Student: The target is a coil containing protein from Dysosmobacter sp.

Target sequence: MTDQERIAEIREQCEAAIVLADELHTERLSYPEYLTLRNGLDDVNDLLAQLAESEKRAHDARNELCLKCGRYHEAHKGACDGCRWRAADE

Starting minibinder: NKASKEEKDLYEEIMKLPPDDPEFFKKVIEFFEKIKIKDSEIMKNFLKDLKELLKDFGEKQKDLVKIIGKNLKKIVLVIYQIVEKEKKN

In silico complex, binder last:
Amino acid sequence: MTDQERIAEIREQCEAAIVLADELHTERLSYPEYLTLRNGLDDVNDLLAQLAESEKRAHDARNELCLKCGRYHEAHKGACDGCRWRAADE
Amino acid sequence: NKASKEEKDLYEEIMKLPPDDPEFFKKVIEFFEKIKIKDSEIMKNFLKDLKELLKDFGEKQKDLVKIIGKNLKKIVLVIYQIVEKEKKN
């Protein structure tokens, strides 16, 4: 399972928890309590989105290093075999 | 009545732990296992998977882990207040 897939699954679970917060609001929470819970879950979901973007940028940066030096490859620490589409001086 | 002594002790431990401490996430998961509110299993499963994810990314994203932990403290606070309110009556 890729890191992007792991994060997406966890975000889906976080969204289910947000639904739970909305259900608790209608039954058991004051409005300030609801906002505290809902905003906390929304912030966690947004932070997971930031994590996914950060990992994508790190992945793209490693690919760019591979393109420029030809020696870095995420699957093989210290080796590069993923730059097959890059010509010599581009 | 009130939250059990075990629930209260867990709550107090969680509020004292740094939000990026590995023990913090463990205690939060234990809290949701014990607190027995509607659909607490959803929160438990989310937190278990989140803990494992953040373990892999913790060194690279220390500030993110801290902010997530701070938000989890807010969530635990609200859930504990619900339990206390319901058990007073």

Tutor: All structures and binding effects here are computed, not measured.

Student: What does I to V at position 42 do? The binder's I42, in helix 3, rests against target A16 and A17.

Tutor: Predicted affinity is essentially unchanged. Valine touches both alanines too, so the extra carbon seems dispensable. The starting design remains the parent, the best so far, on which each mutant is built.

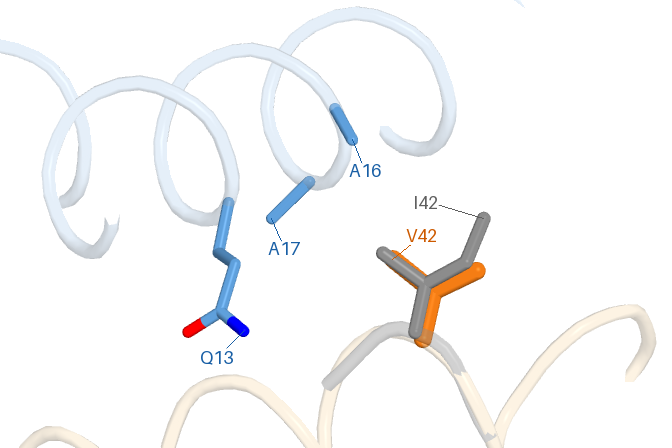
I to V at position 42 near target A16 and A17, with the old side chain gray, the new one orange and target residues blue. Only one of the repeated predictions is pictured each time, with dashes for its possible hydrogen bonds; the text follows the consensus of the predictions, so the two can differ.

Student: In helix 4, what about Q to M at position 81, K to F at 85 and E to S at 86? Q81 grazes target E33, while K85 and E86 form salt bridges with target E33 and R28, respectively.

Tutor: This mutant comes out behind in the prediction. It has no reliable placement on the target. Losing both charge pairs may be responsible, but the mutations' effects cannot be separated.

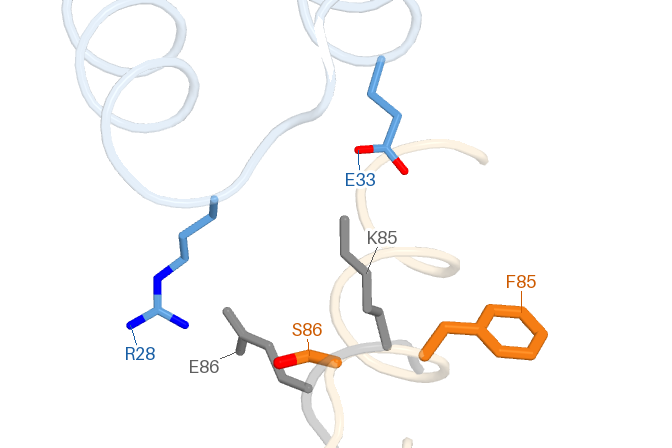
K to F at position 85 and E to S at 86, overlaid on the parent's pose beside target R28 and E33.

Student: And D to I at position 49? This helix 3 aspartate touches target I10 and hydrogen-bonds to Q13.

Tutor: That is expected to reduce affinity. The binding geometry is uncertain, but isoleucine's side chain cannot hydrogen-bond, which probably matters beside the target's glutamine.

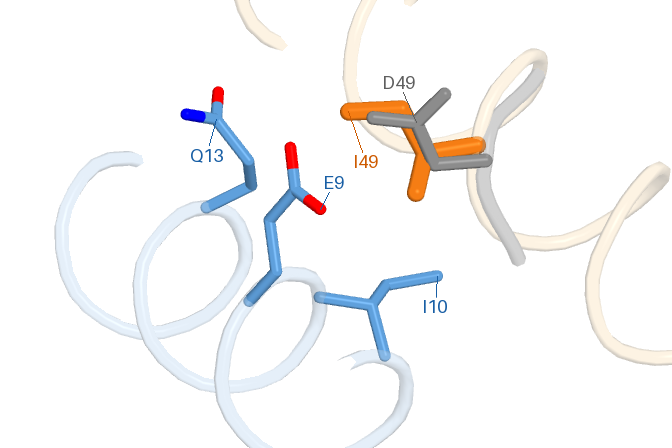
D to I at position 49, with target I10 and Q13.

Student: F57, also in helix 3, lies against target D3, L51 and E55. What happens with F to D at position 57?

Tutor: The prediction puts it behind the parent, with no dependable pose. Aspartate likely suffers from covering less of the leucine and bringing negative charge near two target acids.

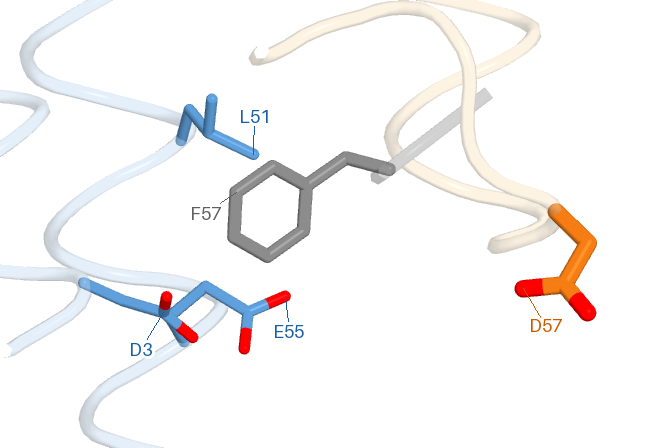
F to D at position 57, overlaid on the parent's pose near target D3, L51 and E55.

Student: What about F to G at position 57, facing those same residues?

Tutor: It is also expected to reduce affinity, and its placement is unresolved. Glycine adds no charge, so losing the ring is the likely common cause. Glycine may loosen the helix as well.

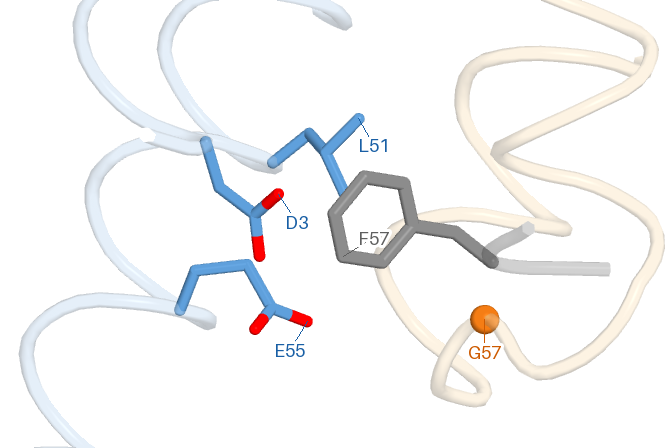
F to G at position 57, overlaid on the parent's pose near target D3, L51 and E55.

Student: How does I to M at position 82 fare? This helix 4 isoleucine contacts L29 in a target loop.

Tutor: It comes out far ahead in the prediction and becomes the parent. Methionine keeps target L29 and adds L24 and R28, probably because its longer, flexible chain reaches farther. Elsewhere, the backbone of binder E52 gains a hydrogen bond to target R6, while binder D39 and L50 lose contact with target L20 and I10.

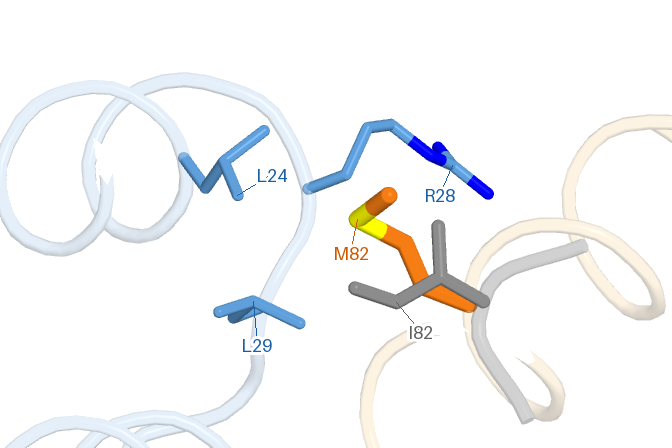
I to M at position 82, with target L24, R28 and L29.

Student: And Q to Y at position 61? In this parent, that loop glutamine only brushes target S54.

Tutor: The mutation is expected to enhance affinity and is carried forward. Tyrosine lies against target L51, S54 and E55, hydrogen-bonding to the latter two. A ring with a polar tip seems well suited to this partly nonpolar, partly polar patch.

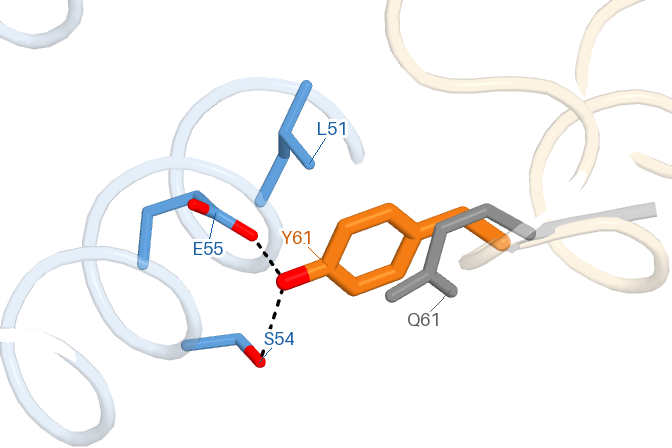
Q to Y at position 61, with target L51, S54 and E55.

Student: Back at the contact with target A16 and A17, what does I to L at position 42 do?

Tutor: The prediction is about level, so the parent stays. Leucine meets the same alanines, suggesting that they accept several aliphatic shapes.

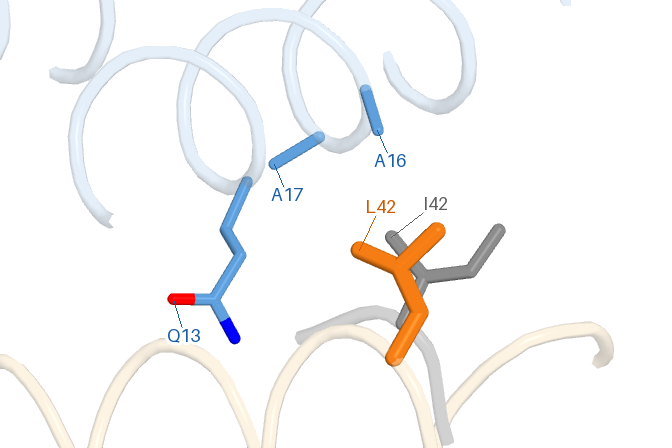
I to L at position 42, with target A16 and A17.

Student: What about Y to I at position 61, replacing the ring that meets target L51, S54 and E55?

Tutor: This one falls behind in the prediction. Isoleucine scarcely reaches L51 and makes neither hydrogen bond, so it appears too short and too nonpolar to serve the whole patch.

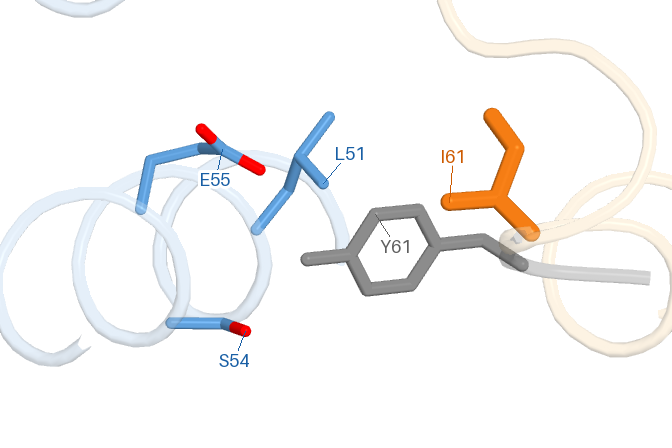
Y to I at position 61, with target L51, S54 and E55.

Student: Another mutant combines D to E at position 39, K to E at 60 and I to L at 79. The loop residue D39 sits near target E23, K60 forms a salt bridge with target E55, and I79 grazes target L24 and L37.

Tutor: Together they are expected to reduce affinity sharply. E39 touches target L20 but remains near the like-charged E23, and L79 still makes only glancing contact. E60 turns attraction to target E55 into repulsion, a plausible main cause, though no mutant isolates it.

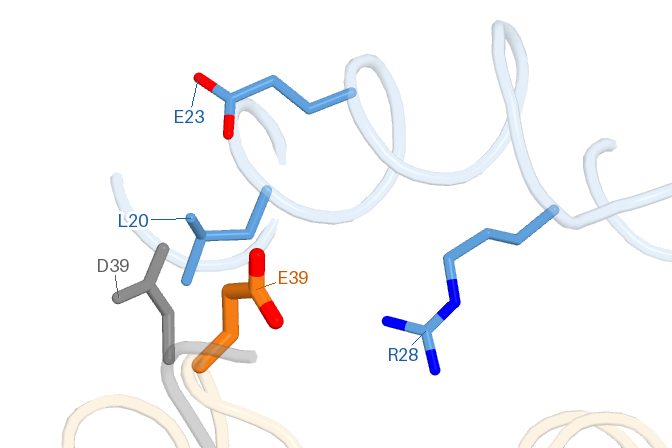
D to E at position 39, with target L20, E23 and R28.

Student: What of I to V at position 35, I to L at 42 and E to D at 86? I35, in helix 2, has no consistent target contact, I42 meets the two target alanines, and E86 pairs with target R28.

Tutor: Expected affinity holds about steady, and the parent is kept. V35 still has no regular partner, L42 retains the alanines and D86 retains the salt bridge, which likely explains the tie.

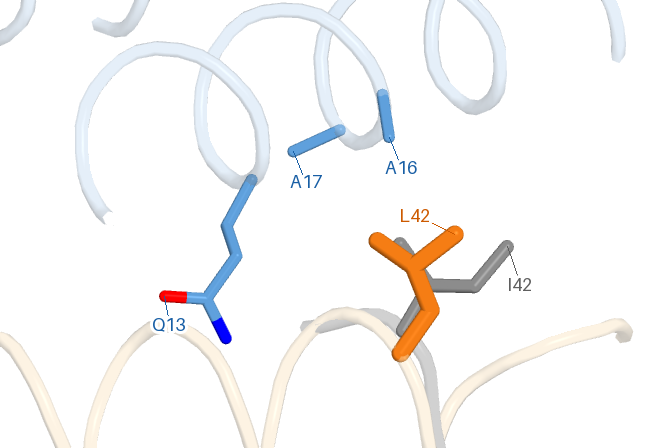
I to L at position 42, with target Q13, A16 and A17.

Student: In helix 4, V78 nestles against target L29, E33 and T36. How does V to R at position 78 do?

Tutor: It lands far behind in the prediction, with no trustworthy bound structure. Although arginine could in principle pair with E33, it is probably too large and too charged for the space valine fills.

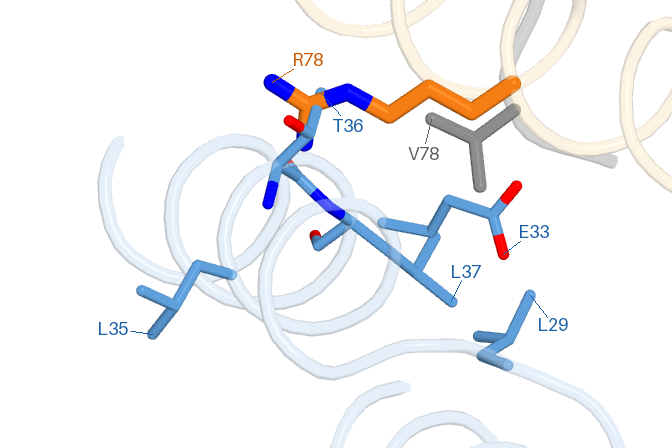
V to R at position 78, overlaid on the parent's pose among target L29, E33, T36 and L37.

Student: Consider K to L at position 38, F to N at 46 and Y to K at 61. The loop residue K38 skims target L20 and R28, F46 in helix 3 contacts target I10, Q13 and C14, and Y61 covers target L51, S54 and E55.

Tutor: The combination is expected to reduce affinity greatly, and no clear pose emerges. Removing two aromatic rings probably costs much packing, but no single mutation can be blamed.

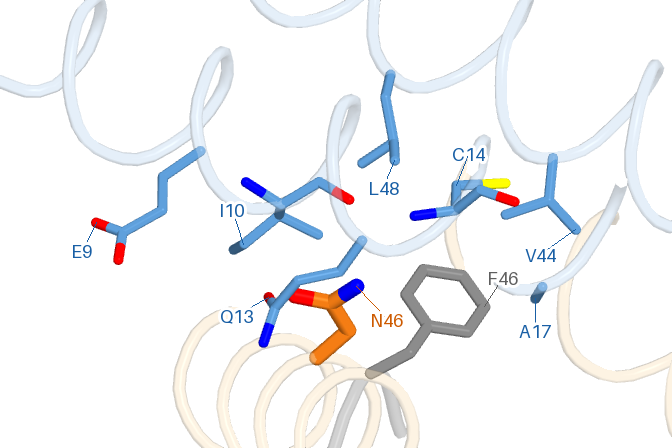
F to N at position 46, overlaid on the parent's pose near target I10, Q13 and C14.

Student: And Y to F at position 61, where tyrosine touches target L51 and hydrogen-bonds to S54 and E55?

Tutor: Phenylalanine comes out behind in the prediction. It keeps L51, but both hydrogen bonds disappear, as does binder K60's salt bridge to target E55. This suggests that the hydroxyl contributes beyond the ring.

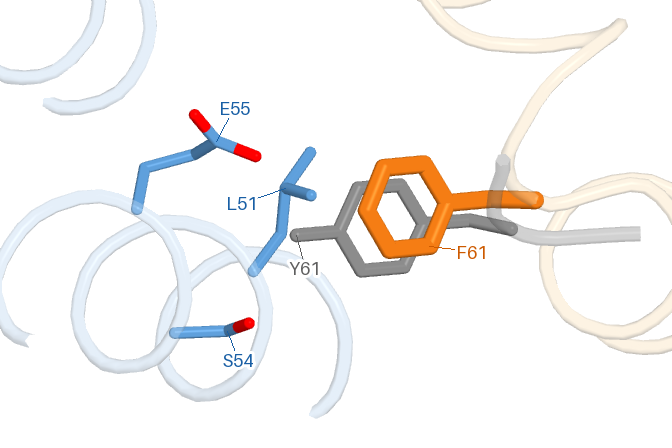
Y to F at position 61, with target L51, S54 and E55.

Student: What does F to L at position 46 do, where the ring meets target I10, Q13 and C14?

Tutor: It is expected to reduce affinity. Leucine holds Q13 and C14 but loses I10, so a smaller hydrophobic side chain apparently cannot span the site.

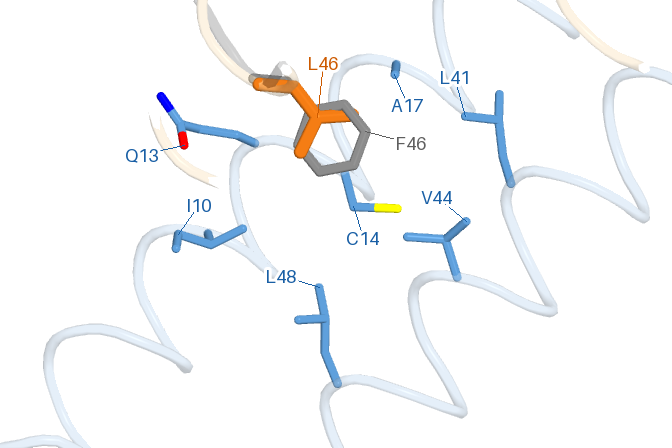
F to L at position 46, with target I10, Q13 and C14.

Student: M82 reaches target L24, R28 and L29. What about M to T at position 82?

Tutor: The prediction places it behind the parent. Threonine keeps R28 and L29 but, like the original isoleucine, misses L24, supporting the idea that reach matters here.

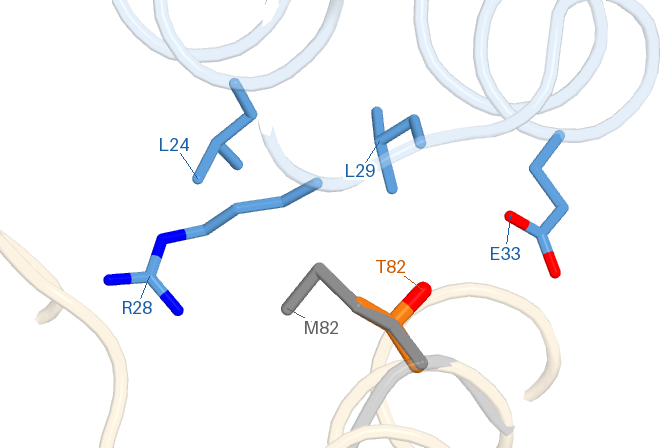
M to T at position 82, with target L24, R28 and L29.

Student: And E to L at position 86, replacing the salt bridge partner of target R28?

Tutor: No real change in affinity is predicted, and E86 stays. Leucine leans against R28 instead, so either packing compensates or the bridge contributes little.

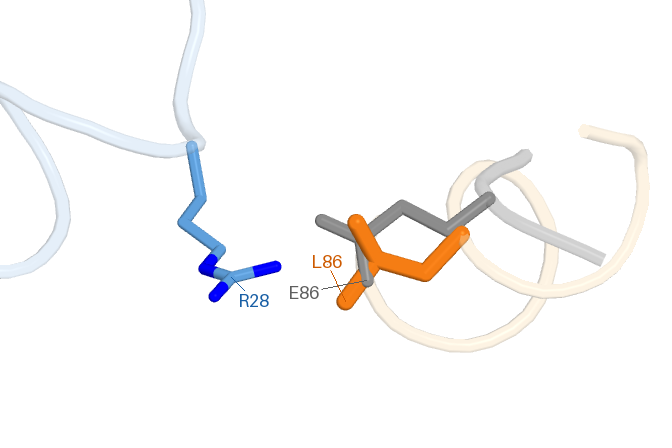
E to L at position 86, with target R28.

Student: In helix 4, take I to V at position 75, I to F at 79 and K to R at 85. I75 contacts target L37, G40 and L41, I79 grazes target L24 and L37, and K85 pairs with target E33.

Tutor: This mutant is expected to enhance affinity and becomes the parent. V75 keeps target L37 and L41, F79 settles against target L24 and L37, and R85 retains the salt bridge while hydrogen-bonding to the backbone of target R28. Fuller packing and the added bond may both help, but their shares are unknown.

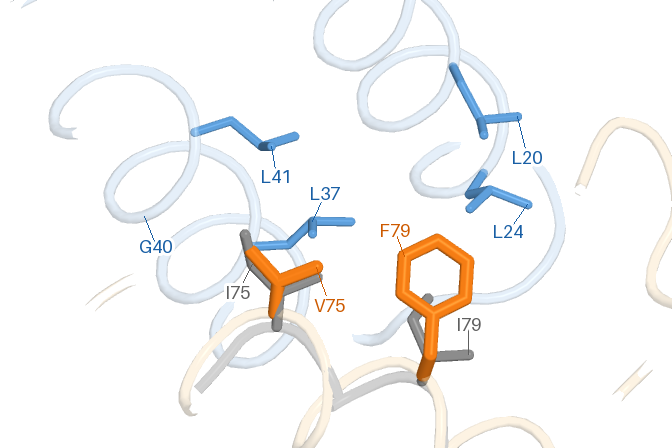
I to V at position 75 and I to F at 79, with target L24, L37, G40 and L41.

Student: Which design is best overall?

Tutor: That one, which carries Y61, V75, F79, M82 and R85. It comes out far ahead of the start in the prediction, with a confidently modelled interface.

Final sequence: NKASKEEKDLYEEIMKLPPDDPEFFKKVIEFFEKIKIKDSEIMKNFLKDLKELLKDFGEKYKDLVKIIGKNLKKVVLVFYQMVEREKKN

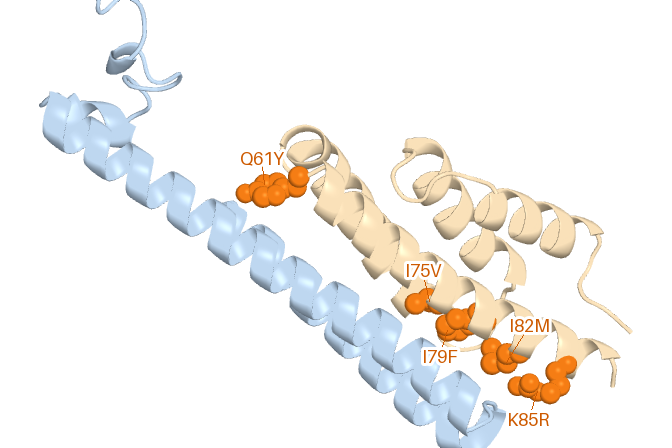
The final complex, with the target pale blue, the binder pale orange and side chains that differ from the start as orange spheres.

Student: So what does this target want from a binder?

Tutor: The predictions favor hydrophobic packing from helices 3 and 4, supported by polar contacts. On helix 3, that means aromatic rings at 46 and 57, a hydrogen-bonding side chain at 49 and probably a positive charge at 60. Loop position 61 favors tyrosine, hydroxyl included. Helix 4 does best with compact valine at 78, long methionine at 82, and V75, F79 and R85 as a set.

Position 42 tolerates similar aliphatic residues, and 86 accepts an acid or leucine. The predictions argue against shrinking 46, 57, 61 or 82, putting a bulky charge at 78, and probably placing acids beside target E55.